The surface that this 64-residue minibinder covered was a short helix and its flanking loops on an L,D-TPase catalytic domain-containing protein from Pseudomonadota. Greasy and aromatic side chains lay there beside positively charged arginines. Every structure and outcome below was a computational prediction, and none was measured at the bench.

Target sequence: MLLALASFGASAATPPAIEGTVDRILIEKAARRMTLYTGDRRVRTYVISLGGGGLAAKARRGDRRTPEGDYRITGRNPNSRFHLSLRIGYPTPAQVAAARAKGIDPGGDIMIHGLPNGRGALAALYQGRDWTDGCIAVTDPEIEEVWKLVRDGARVRITP

Starting binder sequence: DIEFKTPEEVVAAIAFLAREGERQSKAAVRRYLRGIRRYLDANAGRGVDPLELPYAVLEERLLN

A model of the two together, with the target as the first chain:
């Protein structure tokens, strides 16, 4: 049963969230914002870091850009070099085909993850700055929460 | 000048500057940052690259 919040009309605190119930993730690149949803209900919002190669969508391996489009969470790594990682299904088969037609390696290994191992104490120096090679980063406590809340196969939409 | 010998010492120095750097003289801040810079340069590509952003943030915040 979801925790009941006060019914007296005050602004709600962070709503209660049940592990494994987030089915949709929205990443808004210009806003540096990631929002977790259960259906249409907003459950959590985070400030995120993106790839350091600028805000254009990822086009090739090594451009350090974060991709745009619609994906799914396709895997997890509890032994990540970045604390914990959830894999995003970039590139899609369509993206692979388009890149092949141009003779381009589209890259891969795009994750939502925490900070580099041993760097958790430096969270304030990473947060809100684009430092990754194209992945989406949050803090270590935040990726622990995302890990618990997000359902396997959750949809991910990454927009400009 | 300050010489760092391990990545743990550099992380601790960066954390110290993040907490206390605005209370230090600019000369002290520069001494720490030179030591950190020297360590990062000497160890480039050996697991210290994620410290480049924290270094740049501190340099900008404390010396600009």
């Amino acid at each position: 049963m979801l925790l009941a919040l006060a019914s007296f009309g005050a602004s709600a605190a962070t709503p209660p969230a049940i592990e494994g119930t987030v089915d949709r993730i929205l990443i808004e690149k210009a806003a540096r914002r990631m929002t977790l949803y259960t259906g249409d209900r907003r459950v959590r919002t985070y400030v995120i870091s993106l790839g350091g190669g600028g805000l254009a969508a990822k086009a090739r391996r090594g451009d350090r850009r974060t991709p745009e489009g619609d994906y799914r969470i396709t895997g997890r790594n509890p032994n990540s070099r970045f604390h914990l990682s959830l894999r995003i299904g970039y590139p899609t088969p369509a993206q692979v085909a388009a890149a092949r037609a141009k003779g381009i390696d589209p890259g891969g290994d795009i994750m939502i993850h925490g900070l580099p191992n041993g760097r958790g104490a430096l969270a304030a120096l990473y947060q809100g700055r684009d430092w990754t090679d194209g992945c989406i980063a949050v803090t270590d406590p935040e990726i622990e929460e995302v890990w618990k809340l997000v359902r396997d196969g959750a949809r991910v939409r990454i927009t400009p | 000048d300050i010489e760092f010998k391990t990545p743990e010492e550099v992380v601790a120095a960066i954390a110290f500057l993040a907490r206390e750097g605005e209370r230090q003289s600019k000369a002290a801040v520069r001494r720490y940052l030179r030591g950190i810079r020297r360590y990062l340069d000497a160890n480039a590509g050996r697991g210290v690259d994620p410290l480049e952003l924290p270094y740049a943030v501190l340099e900008e915040r404390l010396l600009n």

At the start, the binder's first helix laid Val11, Ile14 and Ala18 across the target's Arg119, Leu122 and Leu125, and the backbone of binder Gly47 hydrogen-bonded to target Arg119. The third helix supplied Pro50, Leu51, Leu53, Pro54, Val57 and Leu58, which together covered target Pro116, Arg119, Leu122, Leu125, Tyr126, Arg129 and Trp131. Each variant carried one binder mutation and was compared with the working design, meaning the best one up to that point.

## Leucine 53 to phenylalanine

Mutating leucine 53 to phenylalanine appeared highly beneficial to predicted binding. The leucine, in the third helix, had rested against target Tyr126, Arg129 and Trp131. The binder now sat differently, with the phenylalanine against target Arg119, where an aromatic ring can lie along an arginine's flat face.

Binder Asp49 gained a salt bridge to target Arg64, and binder Leu51 met target Arg64 and Trp131. Binder Val11 and Ile14 lost their packing with target Leu122, and binder Gly47 lost its hydrogen bond. The gain may therefore have reflected the whole rearrangement as much as the ring's own contact. This variant became the working design.

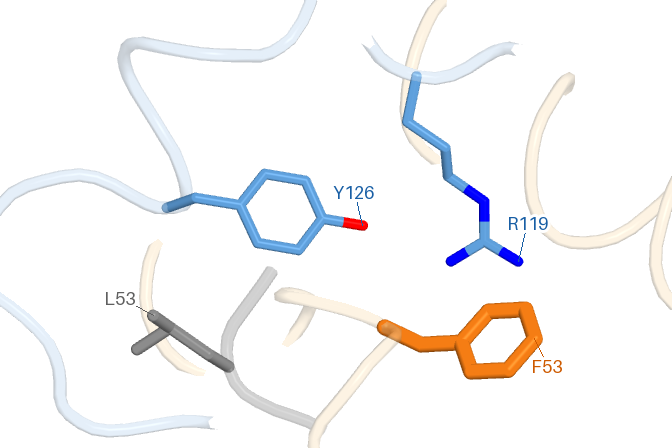
Leucine 53 to phenylalanine near target Arg119 and Tyr126, with the old binder laid onto the new pose, the old side chain gray, the new one orange and target residues blue. Throughout, dashed lines are the polar contacts of just the one model drawn; the text follows the consensus of the predictions, so the two can differ.

## Valine 57 to arginine

For the valine 57 to arginine variant, modelled binding showed a large loss relative to the working design. The valine had fitted against target Leu125 and Arg129 from the third helix, and with arginine the binder could not be placed reliably. A long, positive side chain was probably too bulky here, and the target's nearby arginine may also have repelled it.

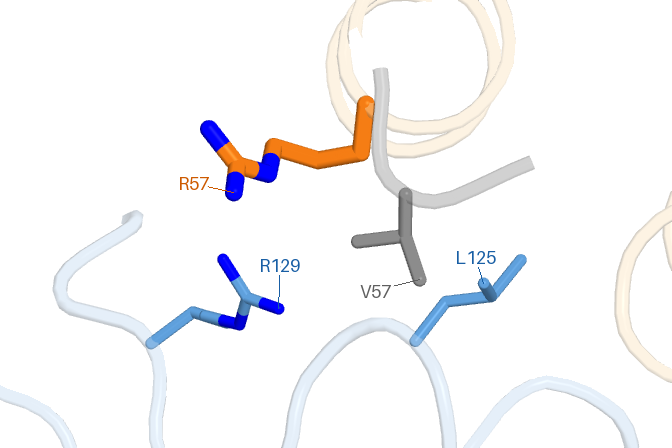
Valine 57 to arginine, shown with target Leu125 and Arg129.

## Glutamine 24 to leucine

Changing glutamine 24 to leucine was predicted to leave binding essentially intact. Neither side chain made lasting contact with the target from this loop position. Elsewhere, the salt bridge between binder Glu60 and target Arg129 disappeared at no evident cost. The mutation was not kept.

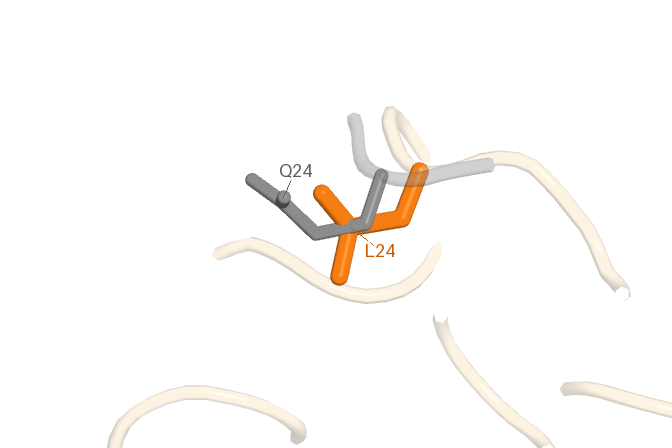
Glutamine 24 to leucine, with no target residue close enough to draw.

## Alanine 42 to arginine

The alanine 42 to arginine variant had a computed affinity similar to the working design's. This position in the second helix stayed clear of the target with either residue, so the added length and charge apparently had nothing to act on. Alanine was retained.

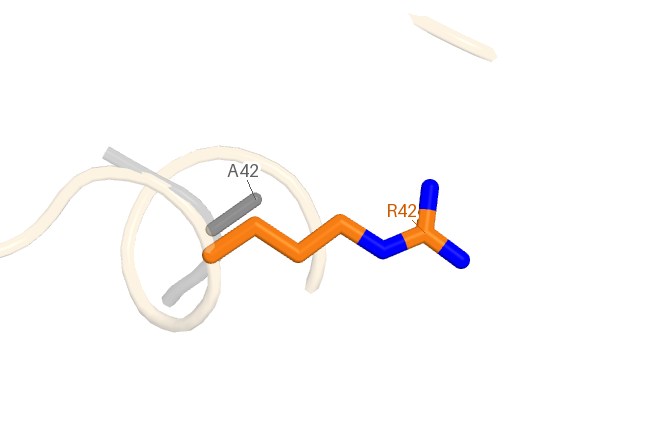
Alanine 42 to arginine, with no target residue within drawing range.

## Asparagine 64 to alanine

Upon mutation of the binder's asparagine 64 to alanine, the complex was predicted to form about as readily as before. This was the last residue of the chain, and it engaged the target in neither form. The working design stayed as it was.

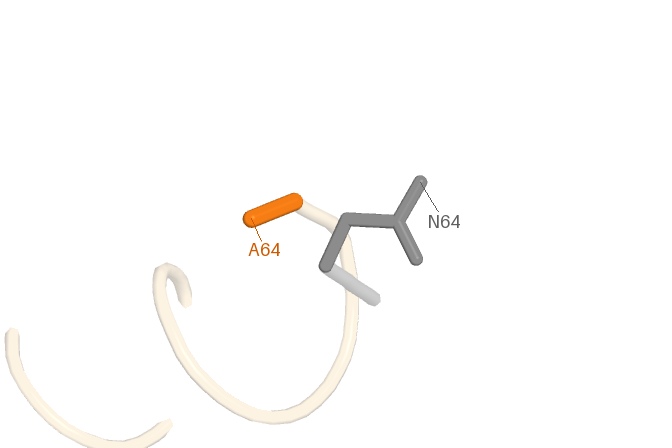
Binder asparagine 64 to alanine, with no target residue near enough to appear.

## Glutamate 52 to alanine

Mutating glutamate 52 to alanine appeared severely detrimental to modelled binding. In the working design, this third-helix glutamate formed a salt bridge with target Arg81, nestled against target Phe82, Pro116 and Trp131, and made hydrogen bonds involving backbone with target Arg119 and Tyr126. Alanine kept none of these.

The binder also moved, losing the contacts of its Asp49 and Leu51 with target Arg64 and recovering the starting contacts of its Val11, Ile14 and Gly47. The glutamate seemed to anchor the placement that had arrived with Phe53.

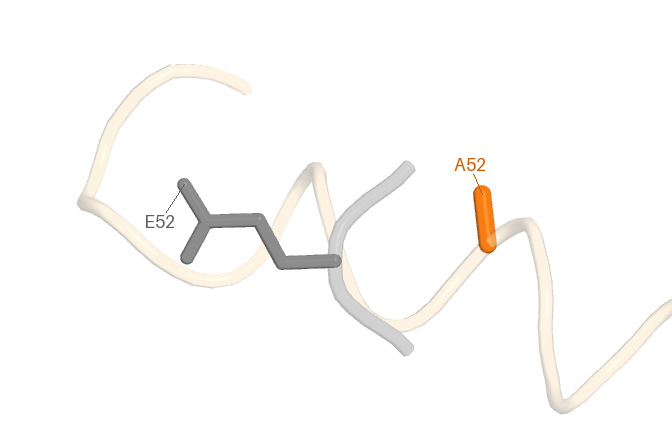
Glutamate 52 to alanine, with the old binder laid onto the new pose and no target residue close enough to draw.

## Leucine 58 to aspartate

With leucine 58 changed to aspartate, predicted binding fell far below that of the working design. The leucine, in the third helix, had lain against target Leu125, whereas the variant had no dependable placement. A short, charged side chain is a poor partner for a leucine, and losing that hydrophobic fit was a likely cause.

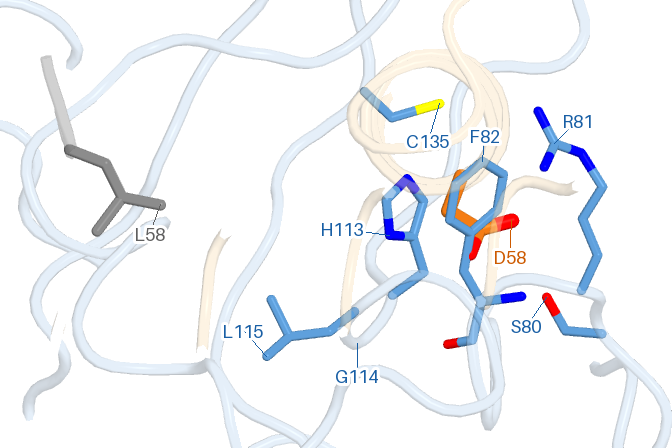
Leucine 58 to aspartate, with the variant laid onto the earlier design's pose and target Ser80, Arg81, Phe82, His113, Gly114, Leu115 and Cys135 drawn.

## Valine 57 to tyrosine

Changing valine 57 to tyrosine was expected to lower binding sharply. As with arginine, the valine's fit against target Leu125 and Arg129 gave way to an uncertain complex. Tyrosine is uncharged, so repulsion could not explain both results. Both replacements were much larger than valine, which suggested that room was limited.

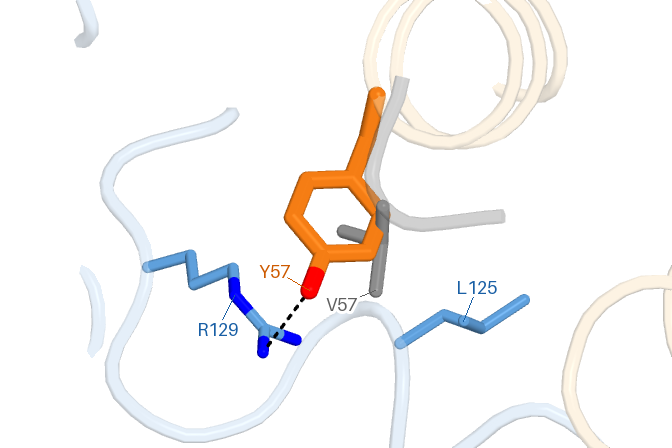
Valine 57 to tyrosine beside target Leu125 and Arg129.

## Glutamate 52 to glutamine

The glutamate 52 to glutamine variant had a lower predicted affinity than the working design. Glutamine preserved the packing with target Phe82 and Trp131 and the hydrogen bonds to target Arg119 and Tyr126. It lost the salt bridge to target Arg81 and the contact with target Pro116, and binder Glu60 also let go of target Arg129.

Glutamine has nearly the shape of glutamate without the charge, and it cost less than alanine had. Shape and charge thus both seemed to contribute at this position.

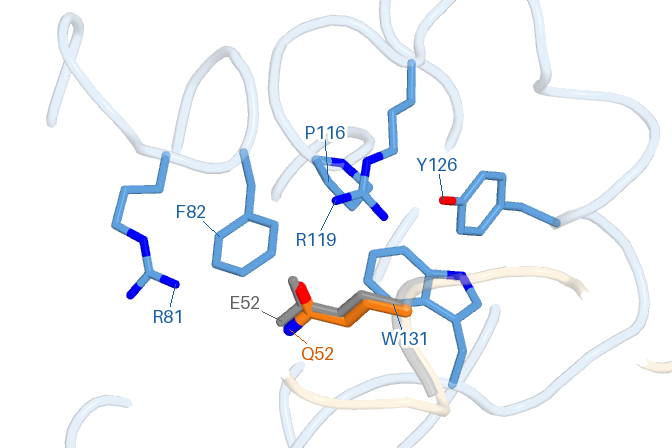
Glutamate 52 to glutamine among target Arg81, Phe82, Pro116, Arg119, Tyr126 and Trp131.

## Phenylalanine 53 to serine

Upon mutation of phenylalanine 53 to serine, the modelled complex formed far less readily. The ring's contact with target Arg119 was gone, and in the repositioned binder the serine only grazed target Leu125, Tyr126, Arg129 and Trp131. Binder Ile14 and Pro50 regained their starting contacts, while binder Asp49 and Leu51 left target Arg64. Taken with the earlier leucine, this suggested that the position rewarded a large, flat, hydrophobic side chain.

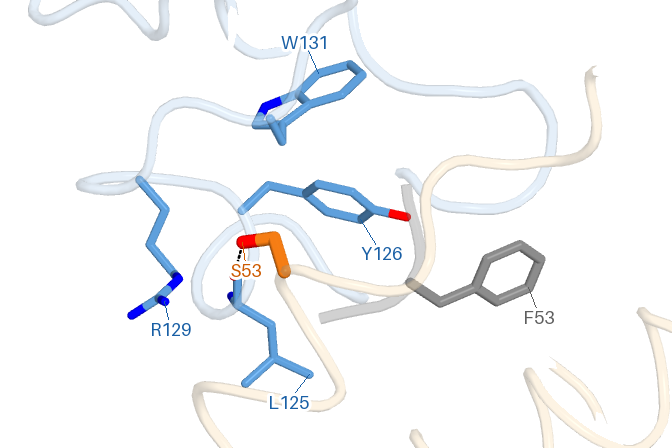
Phenylalanine 53 to serine near target Leu125, Tyr126, Arg129 and Trp131, with the old binder laid onto the new pose.

## Aspartate 49 to glutamate

Mutating aspartate 49 to glutamate appeared highly detrimental to computed binding. The aspartate, early in the third helix, had formed a salt bridge with target Arg64, but glutamate found no stable partner. The binder moved, its Leu51 parted from target Arg64 and Trp131, and its Glu52 lost the bridge to target Arg81. Since the charge was unchanged, the extra methylene probably upset the geometry. Aspartate also caps the start of a helix better than glutamate does, which may have mattered.

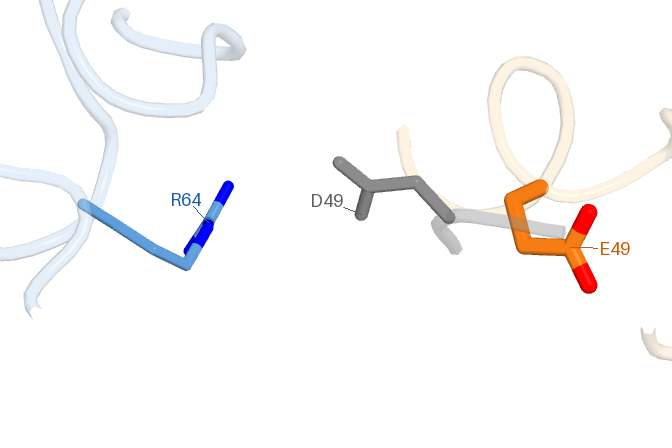
Aspartate 49 to glutamate, shown with target Arg64.

## Isoleucine 14 to glutamine

For the isoleucine 14 to glutamine variant, the predicted result was a large loss of binding. From the first helix, isoleucine had only brushed target Leu122 and Leu125, and glutamine brushed Leu122 alone. Even so, the binder changed position and its Asp49 and Leu51 lost target Arg64. The light contacts at position 14 did not explain so large an effect, though a polar residue may have disturbed the packing between the binder's own helices.

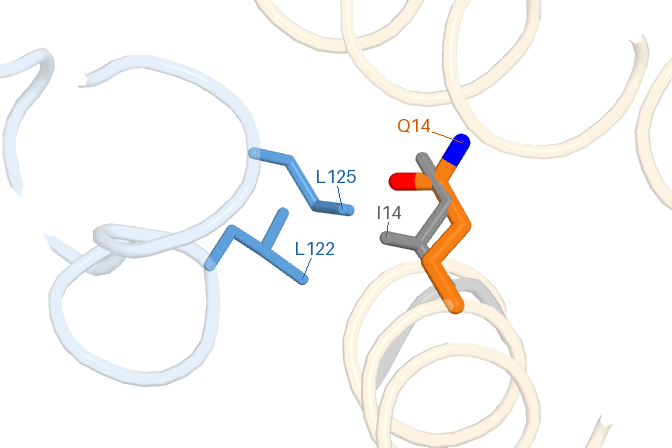
Isoleucine 14 to glutamine near target Leu122 and Leu125.

## Leucine 58 to phenylalanine

Changing leucine 58 to phenylalanine was predicted to weaken binding greatly. Where leucine had met target Leu125, the ring left the binder with no trustworthy position on the target. Phenylalanine is also hydrophobic, so greasiness alone was apparently not enough, and leucine's size and branched shape probably counted too.

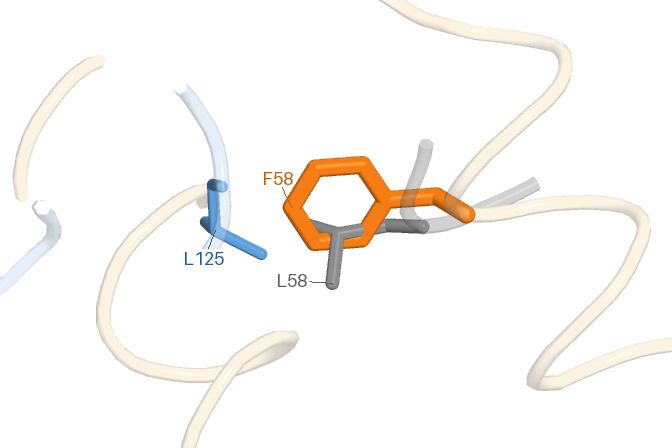
Leucine 58 to phenylalanine beside target Leu125, with the variant laid onto the earlier design's pose.

## Glutamate 60 to methionine

The glutamate 60 to methionine variant had a much lower modelled affinity than the working design. The glutamate, late in the third helix, had formed a salt bridge with target Arg129, while the neutral methionine made no persistent contact. The binder slid back toward its starting contacts and away from target Arg64. The same bridge had vanished harmlessly in the glutamine 24 to leucine variant, so its loss alone did not account for this result.

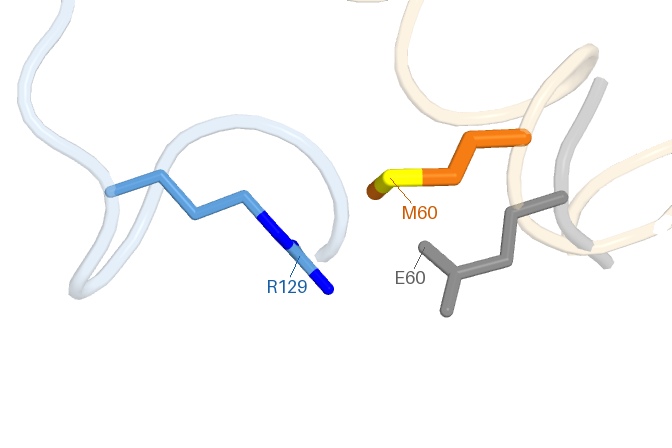
Glutamate 60 to methionine, shown with target Arg129.

## Aspartate 49 to lysine

Upon mutation of aspartate 49 to lysine, the complex was expected to form much less readily. The acidic partner of target Arg64 was replaced with a like charge, and no convincing arrangement emerged. Repulsion may have contributed, but glutamate had also fared badly, so the position seemed to need aspartate's short reach in particular.

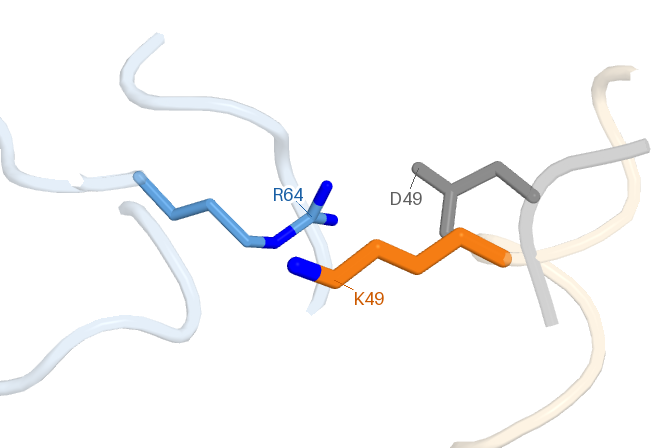
Aspartate 49 to lysine near target Arg64, with the variant laid onto the earlier design's pose.

## Proline 50 to aspartate

Mutating proline 50 to aspartate appeared strongly beneficial to predicted binding. In the working design, this third-helix proline had no consistent contact with the target. The aspartate lay against target Pro116, formed a salt bridge with target Arg119 and made a backbone hydrogen bond with target Tyr126.

The binder returned to something like its starting placement. Its Val11 and Ile14 met target Leu122 again and its Gly47 bonded to target Arg119, while its Asp49 and Leu51 gave up target Arg64. The starting proline had also reached Pro116 and Tyr126 but could not pair with an arginine's charge, so the salt bridge was a plausible source of the gain. This variant, carrying Phe53 and Asp50, became the working design.

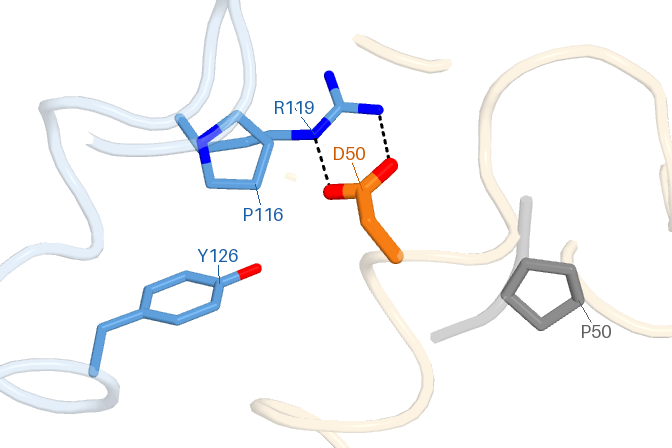
Proline 50 to aspartate with target Pro116, Arg119 and Tyr126, the old binder laid onto the new pose.

## Proline 54 to alanine

For the proline 54 to alanine variant, computed binding showed a loss relative to the new working design. The proline ring had sat in the third helix against target Leu122, Leu125 and Tyr126, whereas alanine only skimmed the last two. Binder Asp50 gained a hydrogen bond to target Tyr126, which did not make up the difference. Alanine usually suits a helix better, but here proline's ring seemed more useful for filling a hydrophobic hollow.

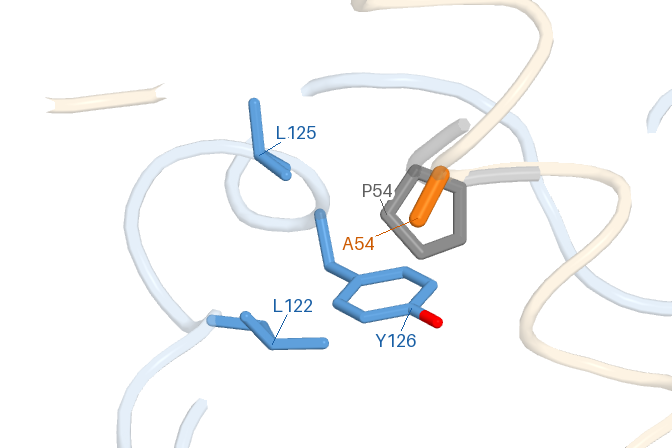
Proline 54 to alanine against target Leu122, Leu125 and Tyr126.

## Leucine 58 to glutamine

Changing leucine 58 to glutamine was predicted to lower binding steeply. Glutamine still lay against target Leu125, so the contacts alone did not explain the drop. A polar amide was presumably a poor substitute on that greasy surface. Together with the aspartate and phenylalanine results, this pointed to a need for both leucine's hydrophobicity and its shape.

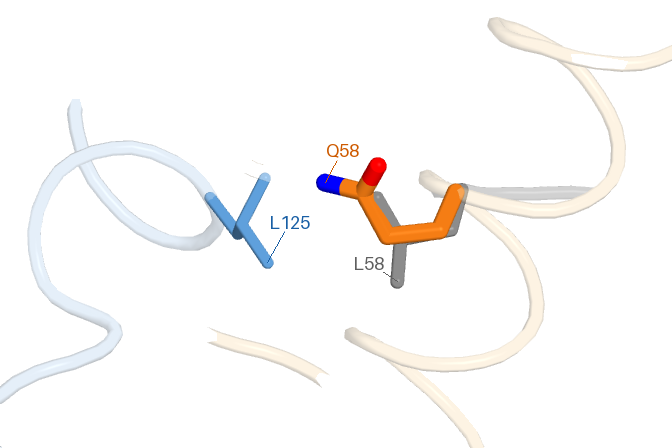
Leucine 58 to glutamine beside target Leu125.

## What the target wanted from a binder

The best design overall carried two mutations, leucine 53 to phenylalanine and proline 50 to aspartate. Its interface was modelled with confidence, and it was predicted to bind far better than the starting design.

Final binder sequence: DIEFKTPEEVVAAIAFLAREGERQSKAAVRRYLRGIRRYLDANAGRGVDDLEFPYAVLEERLLN

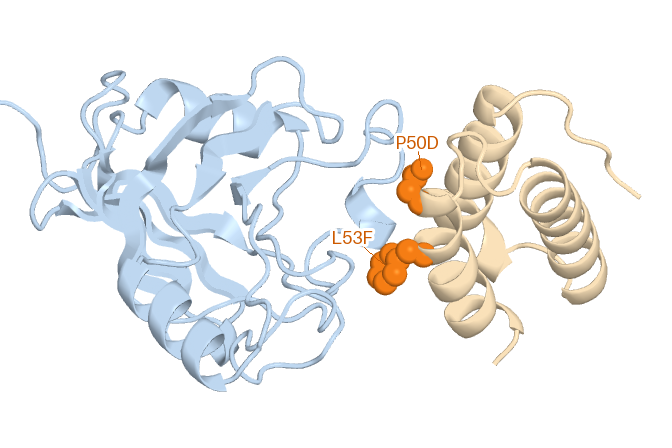
The whole final complex, with the target pale blue, the binder pale orange and the side chains that differ from the start as orange spheres.

The predictions favored a close hydrophobic fit over the target's Leu122, Leu125 and Tyr126, with a negative charge beside its Arg119. On the binder, that meant aspartate at 50, proline's ring at 54, a compact valine at 57 and leucine at 58. They also favored an aromatic ring at 53, which ended up against target Tyr126, Arg129 and Trp131. Binder Val11, Ile14, Ala18, Gly47 and Leu51 completed the interface, although only Ile14 among them was varied.

Binder Asp49, Glu52 and Glu60 mattered in the intermediate placement, where they paired with target Arg64, Arg81 and Arg129. They were outside the final interface and were not tested again, so their value there remained uncertain. Mutations at binder positions 24, 42 and 64, away from the target, made little predicted difference.

The predictions argued against bulky residues at 57, polar or aromatic ones at 58, smaller ones at 53 and 54, and a polar one at 14. They also cautioned against removing or even lengthening an acidic side chain that was paired with one of the target's arginines.